# Minibinder design review: an archaeal exosome protein

The target was an exosome protein from Candidatus Woesearchaeota archaeon.

Target sequence: MKIAHSVKITAFAKEDEDEDRIKNKMKEMVPFDIEESKVKLKQKTAIGFNERKINIFEILLEKDKHISMFLDNLADRLSDEAKRLVLKQEESRLDENCNFFLRFSKEKLLEENELWLTNQGNCFHIRINIAAFPKKKEKAMDIIRKLFKAES

Starting binder sequence: NRRRKVRRVIRFVERVLRRYERRPDFTRDEALRALRRIYKFAFRVFGQSIDAEFDYVLFDRIEEVKENPGNLKKALKRIRRFLVNLVRQRE

The predicted pose of the binder on its target:
Amino acid sequence: MKIAHSVKITAFAKEDEDEDRIKNKMKEMVPFDIEESKVKLKQKTAIGFNERKINIFEILLEKDKHISMFLDNLADRLSDEAKRLVLKQEESRLDENCNFFLRFSKEKLLEENELWLTNQGNCFHIRINIAAFPKKKEKAMDIIRKLFKAES
Amino acid sequence: NRRRKVRRVIRFVERVLRRYERRPDFTRDEALRALRRIYKFAFRVFGQSIDAEFDYVLFDRIEEVKENPGNLKKALKRIRRFLVNLVRQRE
Repeated sequence: MKIAHSVKITAFAKEDEDEDRIKNKMKEMVPFDIEESKVKLKQKTAIGFNERKINIFEILLEKDKHISMFLDNLADRLSDEAKRLVLKQEESRLDENCNFFLRFSKEKLLEENELWLTNQGNCFHIRINIAAFPKKKEKAMDIIRKLFKAES
Repeated sequence: NRRRKVRRVIRFVERVLRRYERRPDFTRDEALRALRRIYKFAFRVFGQSIDAEFDYVLFDRIEEVKENPGNLKKALKRIRRFLVNLVRQRE
């Protein structure tokens, strides 16, 4: 069963941050070698406030195999408590185009390798374009509930 | 509708901007409160589905005003400009 059309991982780094550390953490979130799989880590540079450089890093997964591996790994890494919170908040995390959003603490991932849901803007962003058919929130929620079902 | 939600946030930012438009100065607490109100409102409108780049823009502006509260009006104008561009690019 197809779960999603795409998954996008986004992170930001100011010029005074260790951008290699951030990029490496993004790659580690993906449970396969992205270079061997021809998946690009894209980089853009933007000019932030007061002419400070901001690097924007993006990994986009579009192949079903890659998406399944990422989502299975993500679900395995999330605690039952985190899964219950995600499902409790499912409606607020889903937009009208069936995109589902998760945000993980940058500090917790970089310092402790822990997936910690956050409401802070400086984070690792995950956007999952749910493969709902028909394209309705109700159908997307059915898929989300299966994906993040807490099993114990 | 996403465009409608973005326009709601633009109008809120413009309201906050008008409140500070003629003030020559303000305290750090006042400036931070203004930006945190915008973040809270944006989160209320978008919920957890807030756009990644906009989410970071708000974070960046809050950090800047913490150090330089005199930059509040500039930060508000930059937030408004980002949102206006977002509406134009998204359809």

All structures and binding outcomes here were computed; none was measured.

## Round 1: Ser49 to Ile

The binder's Ser49, in a loop, rested against the target's Phe101. Isoleucine there was predicted to diminish binding sharply. No reliable pose emerged, perhaps because the branched side chain crowded a tight space.

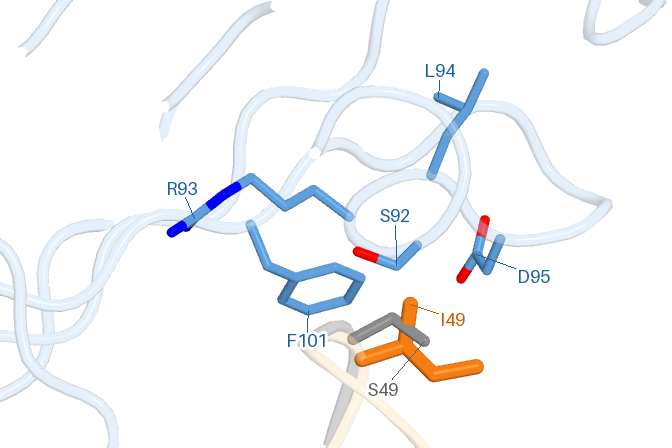
Ser49 (gray) to Ile (orange), with target residues in blue, including Ser92, Arg93 and Phe101. Here and below, any dashes link polar atoms that lie close in one sampled model; a bond that most other predictions lack is treated as absent in the text.

## Round 2: Phe43 to Trp and Asp55 to Leu

The binder's Phe43, in helix 2, grazed the target's Arg103 and Asn119. Asp55, in helix 3, formed a salt bridge with target Arg103, hydrogen-bonded to His125 and packed against it and Gly121. Together the mutations were predicted to diminish binding greatly. The complex could not be modelled reliably; added bulk or lost polar bonds could have been responsible.

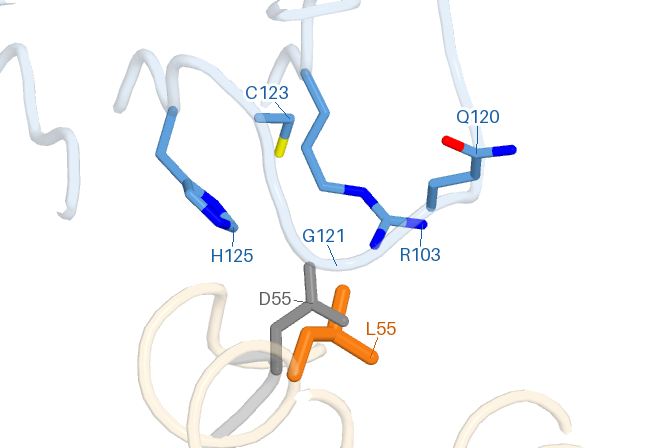
Asp55 to Leu, overlaid on the earlier pose, near target Arg103, Gly121 and His125.

## Round 3: Ser49 to Leu

Leucine replaced the binder serine lying against the target's Phe101. Predicted binding diminished steeply, and the pose was again uncertain. With isoleucine, this suggested that the loop could not accommodate a larger hydrophobic residue, wherever it branched.

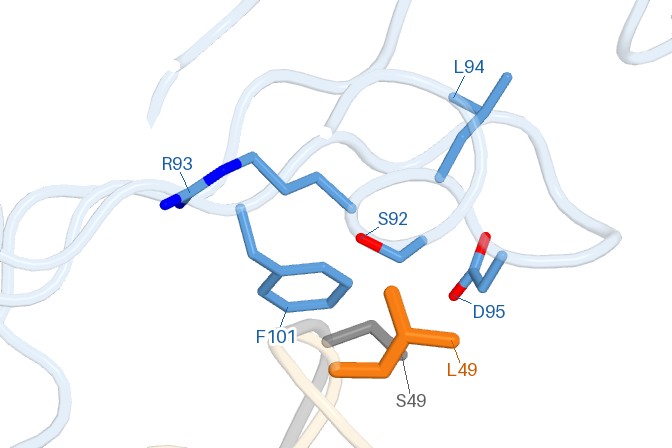
Ser49 to Leu beside target Ser92, Arg93 and Phe101.

## Round 4: Arg7 to Leu

The binder's Arg7, in helix 1, had no lasting contact with the target. The mutation left predicted binding essentially unchanged and was not kept. Leucine also stayed off the interface, although binder Phe43 settled against target Asn119.

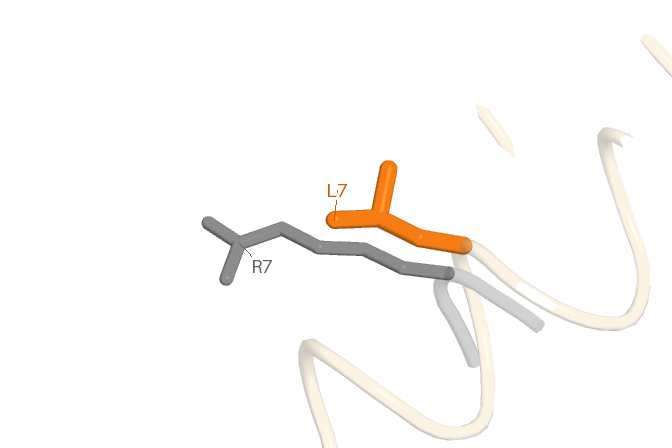
Arg7 to Leu, with no target residue near enough to draw.

## Round 5: Phe43 to Trp and Ala52 to Gly

The binder's Phe43 lightly brushed target Arg103 and Asn119, while Ala52, in helix 3, sat against target Phe12 and His125. The pair was predicted to diminish binding severely. No dependable pose remained. Glycine may have loosened the helix, but tryptophan, shared with round 2, could also explain the loss.

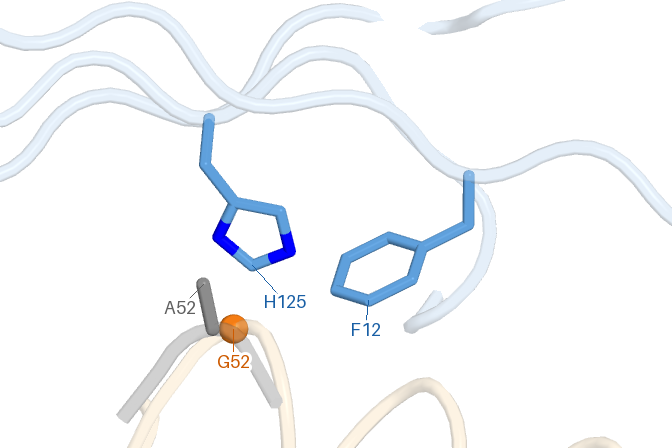
Ala52 to Gly, overlaid on the earlier pose, beside target Phe12 and His125.

## Round 6: Arg2 to Lys

The binder's Arg2, in helix 1, made a backbone hydrogen bond to target Glu96. Lysine was predicted to leave binding about level, so arginine stayed. The new residue had no persistent contact, suggesting the bond mattered little.

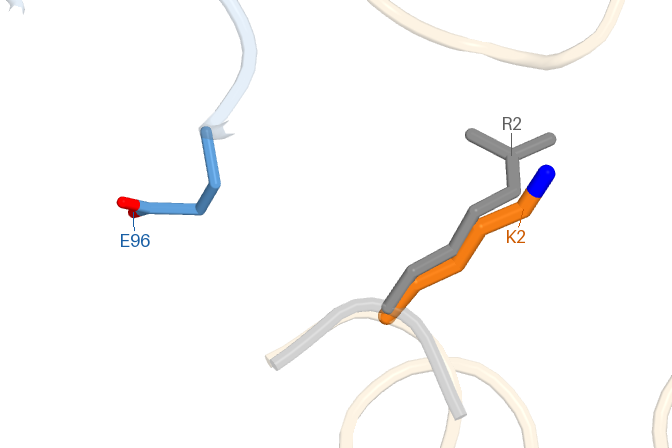
Arg2 to Lys near target Glu96.

## Round 7: Asn71 to Glu

The binder's loop residue Asn71 leaned on target Phe49. Predicted binding hardly moved, and the mutation was dropped. Glutamate lost the contact, which was probably dispensable because other binder residues also touched that ring.

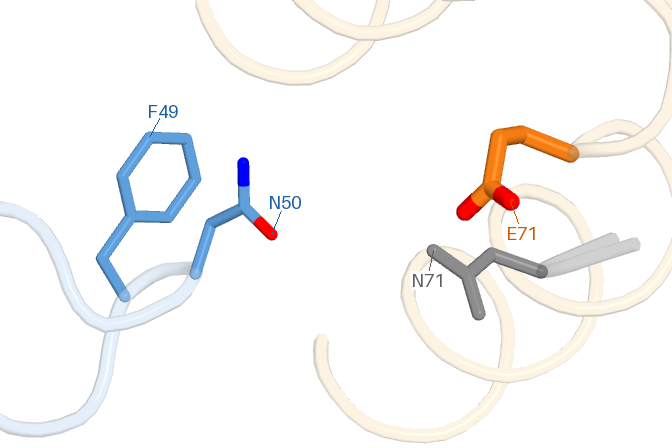
Asn71 to Glu near target Phe49 and Asn50.

## Round 8: Phe46 to Asp and Glu53 to Lys

The binder's Phe46, in helix 2, skimmed target Ser92, and Glu53, in helix 3, packed against target Phe12. A large drop in binding was predicted, with no trustworthy pose. Aspartate may have disturbed the binder's own packing, or the charge reversal at 53 may have been unfavorable; the effects were not separated.

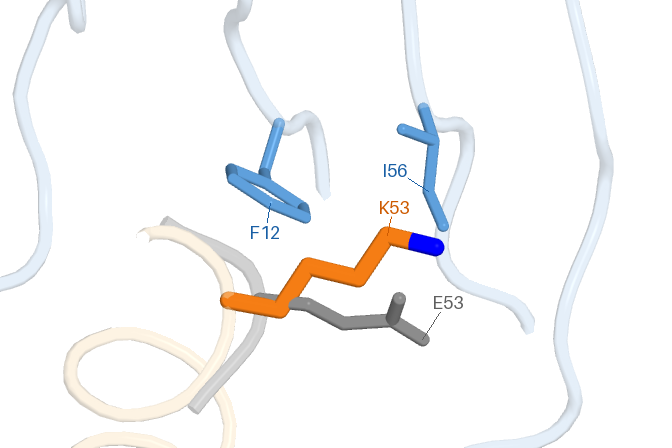
Glu53 to Lys, overlaid on the earlier pose, near target Phe12 and Ile56.

## Round 9: Arg78 to Phe

The binder's Arg78, in helix 4, only just reached target Gly48 and Phe49. Phenylalanine was predicted to boost binding, and this design became the current lead. The ring packed against both residues, probably suiting that nonpolar patch better than a flexible, charged side chain. The gain came despite binder Glu64 losing its hydrogen bond to target Asn50.

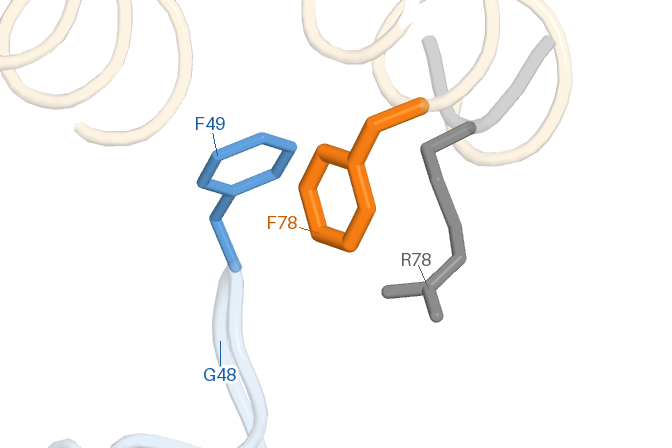
Arg78 to Phe beside target Gly48 and Phe49.

## Round 10: Phe43 to Met and Tyr56 to Leu

In the current lead, Phe43 contacted target Arg103 and Asn119, and Tyr56, in helix 3, contacted target Phe12, Lys14 and Ile54. The combination was predicted to diminish binding and was discarded.

Methionine merely grazed Arg103, while leucine touched target Phe12, Ile54 and Ile56. Binder Ala52 and Glu53 left Phe12 for target Thr10 and Lys44, respectively, among other shifts. Losing either ring may have unseated helix 3.

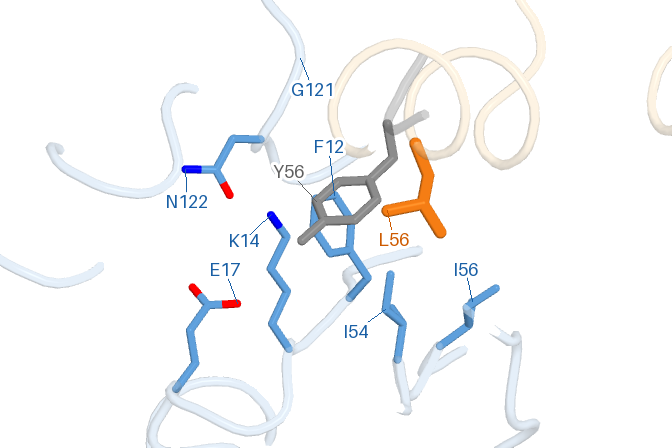
Tyr56 to Leu among target Phe12, Lys14, Ile54 and Ile56.

## Round 11: Asp55 to Asn

The binder's Asp55 paired with target Arg103, hydrogen-bonded to His125 and touched Gly121. The model predicted a boost in binding, and Asn55 joined Phe78 in the current lead.

Asparagine gave up both polar links but kept Gly121 and bonded to the backbone of target Asn119. Binder Tyr56 and Phe59 gained contacts with target Gly121 and Gln120, respectively, and binder Gln48 bonded to target Arg93. An amide can donate hydrogen bonds, unlike a carboxylate, and probably fitted this target loop better.

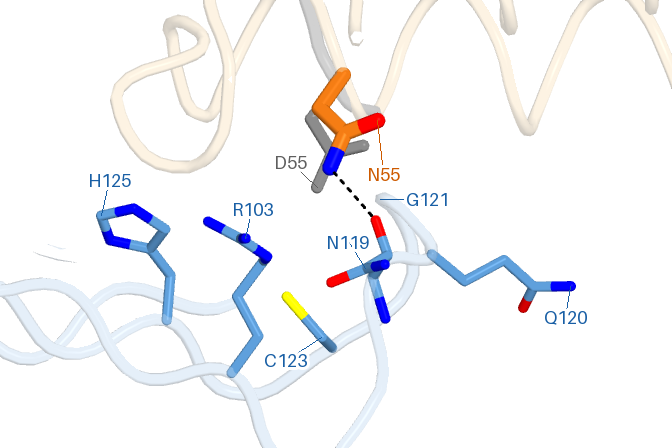
Asp55 to Asn near target Arg103, Asn119, Gly121 and His125.

## Round 12: Ala52 to Pro and Phe59 to Tyr

The binder's Ala52 touched target Phe12 and His125; Phe59, also in helix 3, covered target Gln120, Gly121 and Asn122. Predicted binding held steady, and neither mutation was retained. Proline kept only His125, while tyrosine preserved the ring's packing and added a hydrogen bond to Asn122. The changes may have been harmless or may have offset each other.

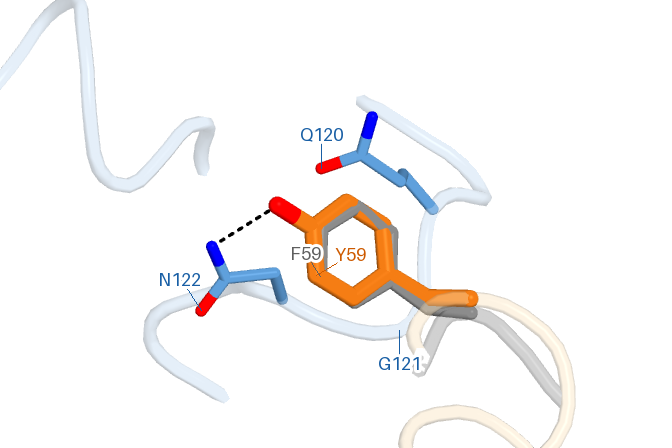
Phe59 to Tyr beside target Gln120, Gly121 and Asn122.

## Round 13: Gln48 to Gly and Arg61 to Leu

The binder's loop residue Gln48 packed against target Ser92 and Arg93 and hydrogen-bonded to Arg93, Arg103 and Asn119. Arg61, in helix 3, lay against target Phe49. These mutations were predicted to boost binding, and both entered the current lead.

Glycine kept a backbone bond to Arg103 and made another to Ser92's backbone. Leucine still touched Phe49. Binder Glu64 gained a salt bridge to target Arg52, while binder Glu53 left target Ile56. A more pliable loop, a more hydrophobic partner for Phe49, or both could explain the gain.

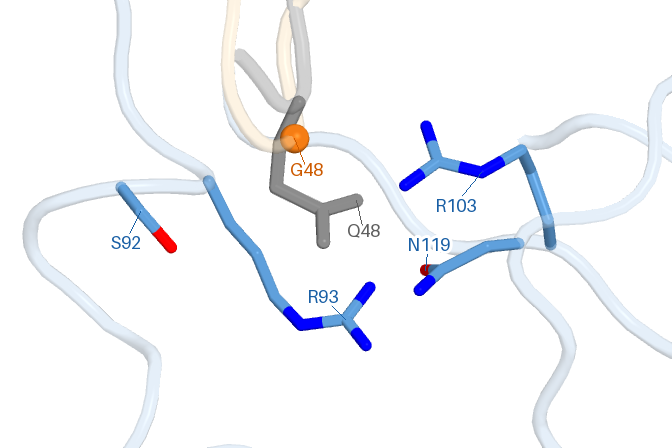
Gln48 to Gly near target Ser92, Arg93, Arg103 and Asn119.

## Round 14: Phe59 to Met

The binder's Phe59 spanned target Gln120, Gly121 and Asn122. Methionine was predicted to diminish binding and was rejected. It missed Asn122, although binder Glu53 regained target Ile56. A flat ring probably covered this loop better, consistent with tyrosine's packing in round 12.

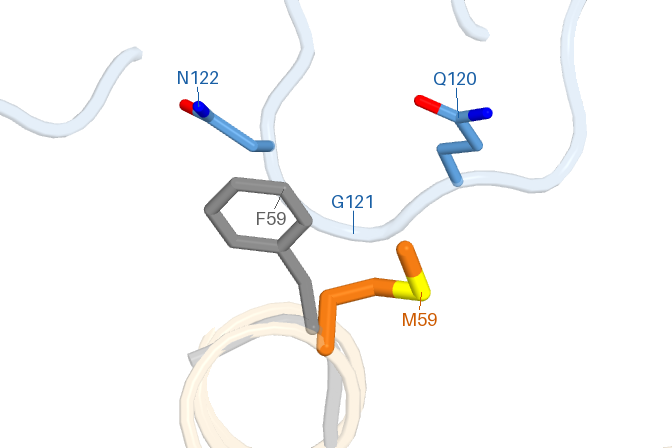
Phe59 to Met beside target Gln120, Gly121 and Asn122.

## Round 15: Tyr56 to Ser

The binder's Tyr56 contacted target Phe12, Ile54, Gly121 and Asn122. With serine, predicted binding diminished drastically, so tyrosine stayed. Only the Phe12 contact survived, suggesting that the small side chain left a gap between the target's strands and loop.

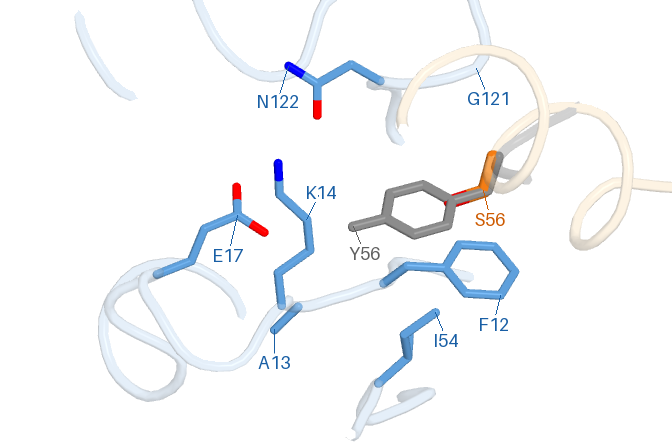
Tyr56 to Ser among target Phe12, Ile54, Gly121 and Asn122.

## Round 16: Tyr56 to Phe

This mutation removed the hydroxyl from the binder ring touching target Phe12, Ile54, Gly121 and Asn122. It made no appreciable difference to predicted binding, and the current lead stood. Phenylalanine kept those contacts and also reached target Lys14, implying that the ring mattered more than its hydroxyl.

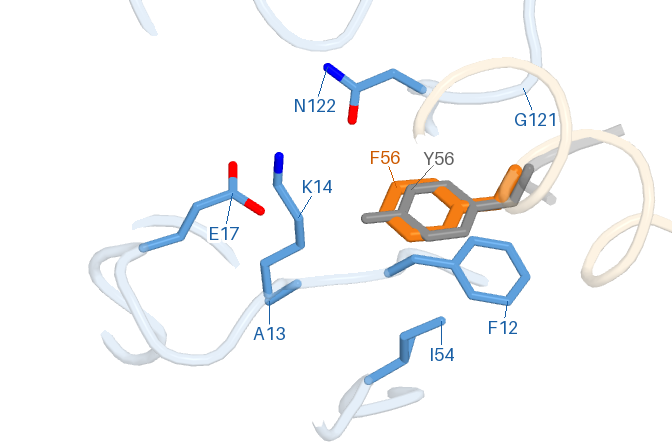
Tyr56 to Phe among target Phe12, Lys14, Ile54, Gly121 and Asn122.

## Round 17: Phe43 to Lys and Glu53 to Ile

The binder's Phe43 rested on target Asn119, and Glu53 on target Phe12. The pair was predicted to diminish binding and was set aside.

Isoleucine touched target Phe12, Ala46, Ile54 and Ile56, but lysine placed a positive charge near target Arg103. Binder Tyr39 and Asn55 lost their bonds to Asn119's backbone, and binder Gly48 lost its bond to Arg103. Repulsion may have outweighed the added packing, though neither mutation was tested alone.

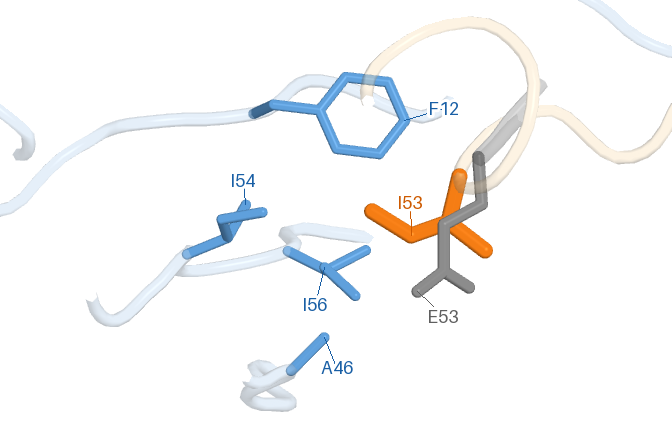
Glu53 to Ile among target Phe12, Ala46, Ile54 and Ile56.

## The final design

The best design came from round 13 and carried Gln48 to Gly, Asp55 to Asn, Arg61 to Leu and Arg78 to Phe. It was predicted to bind far better than the starting design, with a confidently modelled interface.

Final binder sequence: NRRRKVRRVIRFVERVLRRYERRPDFTRDEALRALRRIYKFAFRVFGGSIDAEFNYVLFDLIEEVKENPGNLKKALKFIRRFLVNLVRQRE

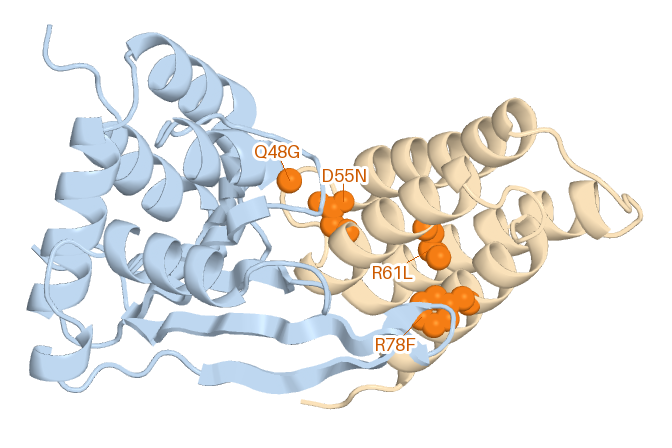
The final complex, with the target pale blue, the binder pale orange and the mutated side chains as orange spheres.

## What this target wants

The predictions favored aromatic rings at three binder positions: Tyr or Phe at 56, between target Phe12, Ile54 and the Gly121 loop; Phe, or possibly Tyr, at 59 over that loop; and Phe at 78 against target Gly48 and Phe49. They also favored a neutral amide at 55, which joined binder Tyr39 in bonding to target Asn119's backbone.

Gly48 and Leu61 in the binder were favored as a pair, supplying backbone hydrogen bonds and hydrophobic packing, respectively. Binder Asp60 and Glu64 formed modelled salt bridges with target Lys14 and Arg52, but were never varied.

The predictions argued against large hydrophobic residues in place of binder Ser49, and against giving up the rings at 56 and 59. Keeping binder Phe43 and avoiding positive charge near target Arg103 also looked prudent, though that evidence came only from paired mutations.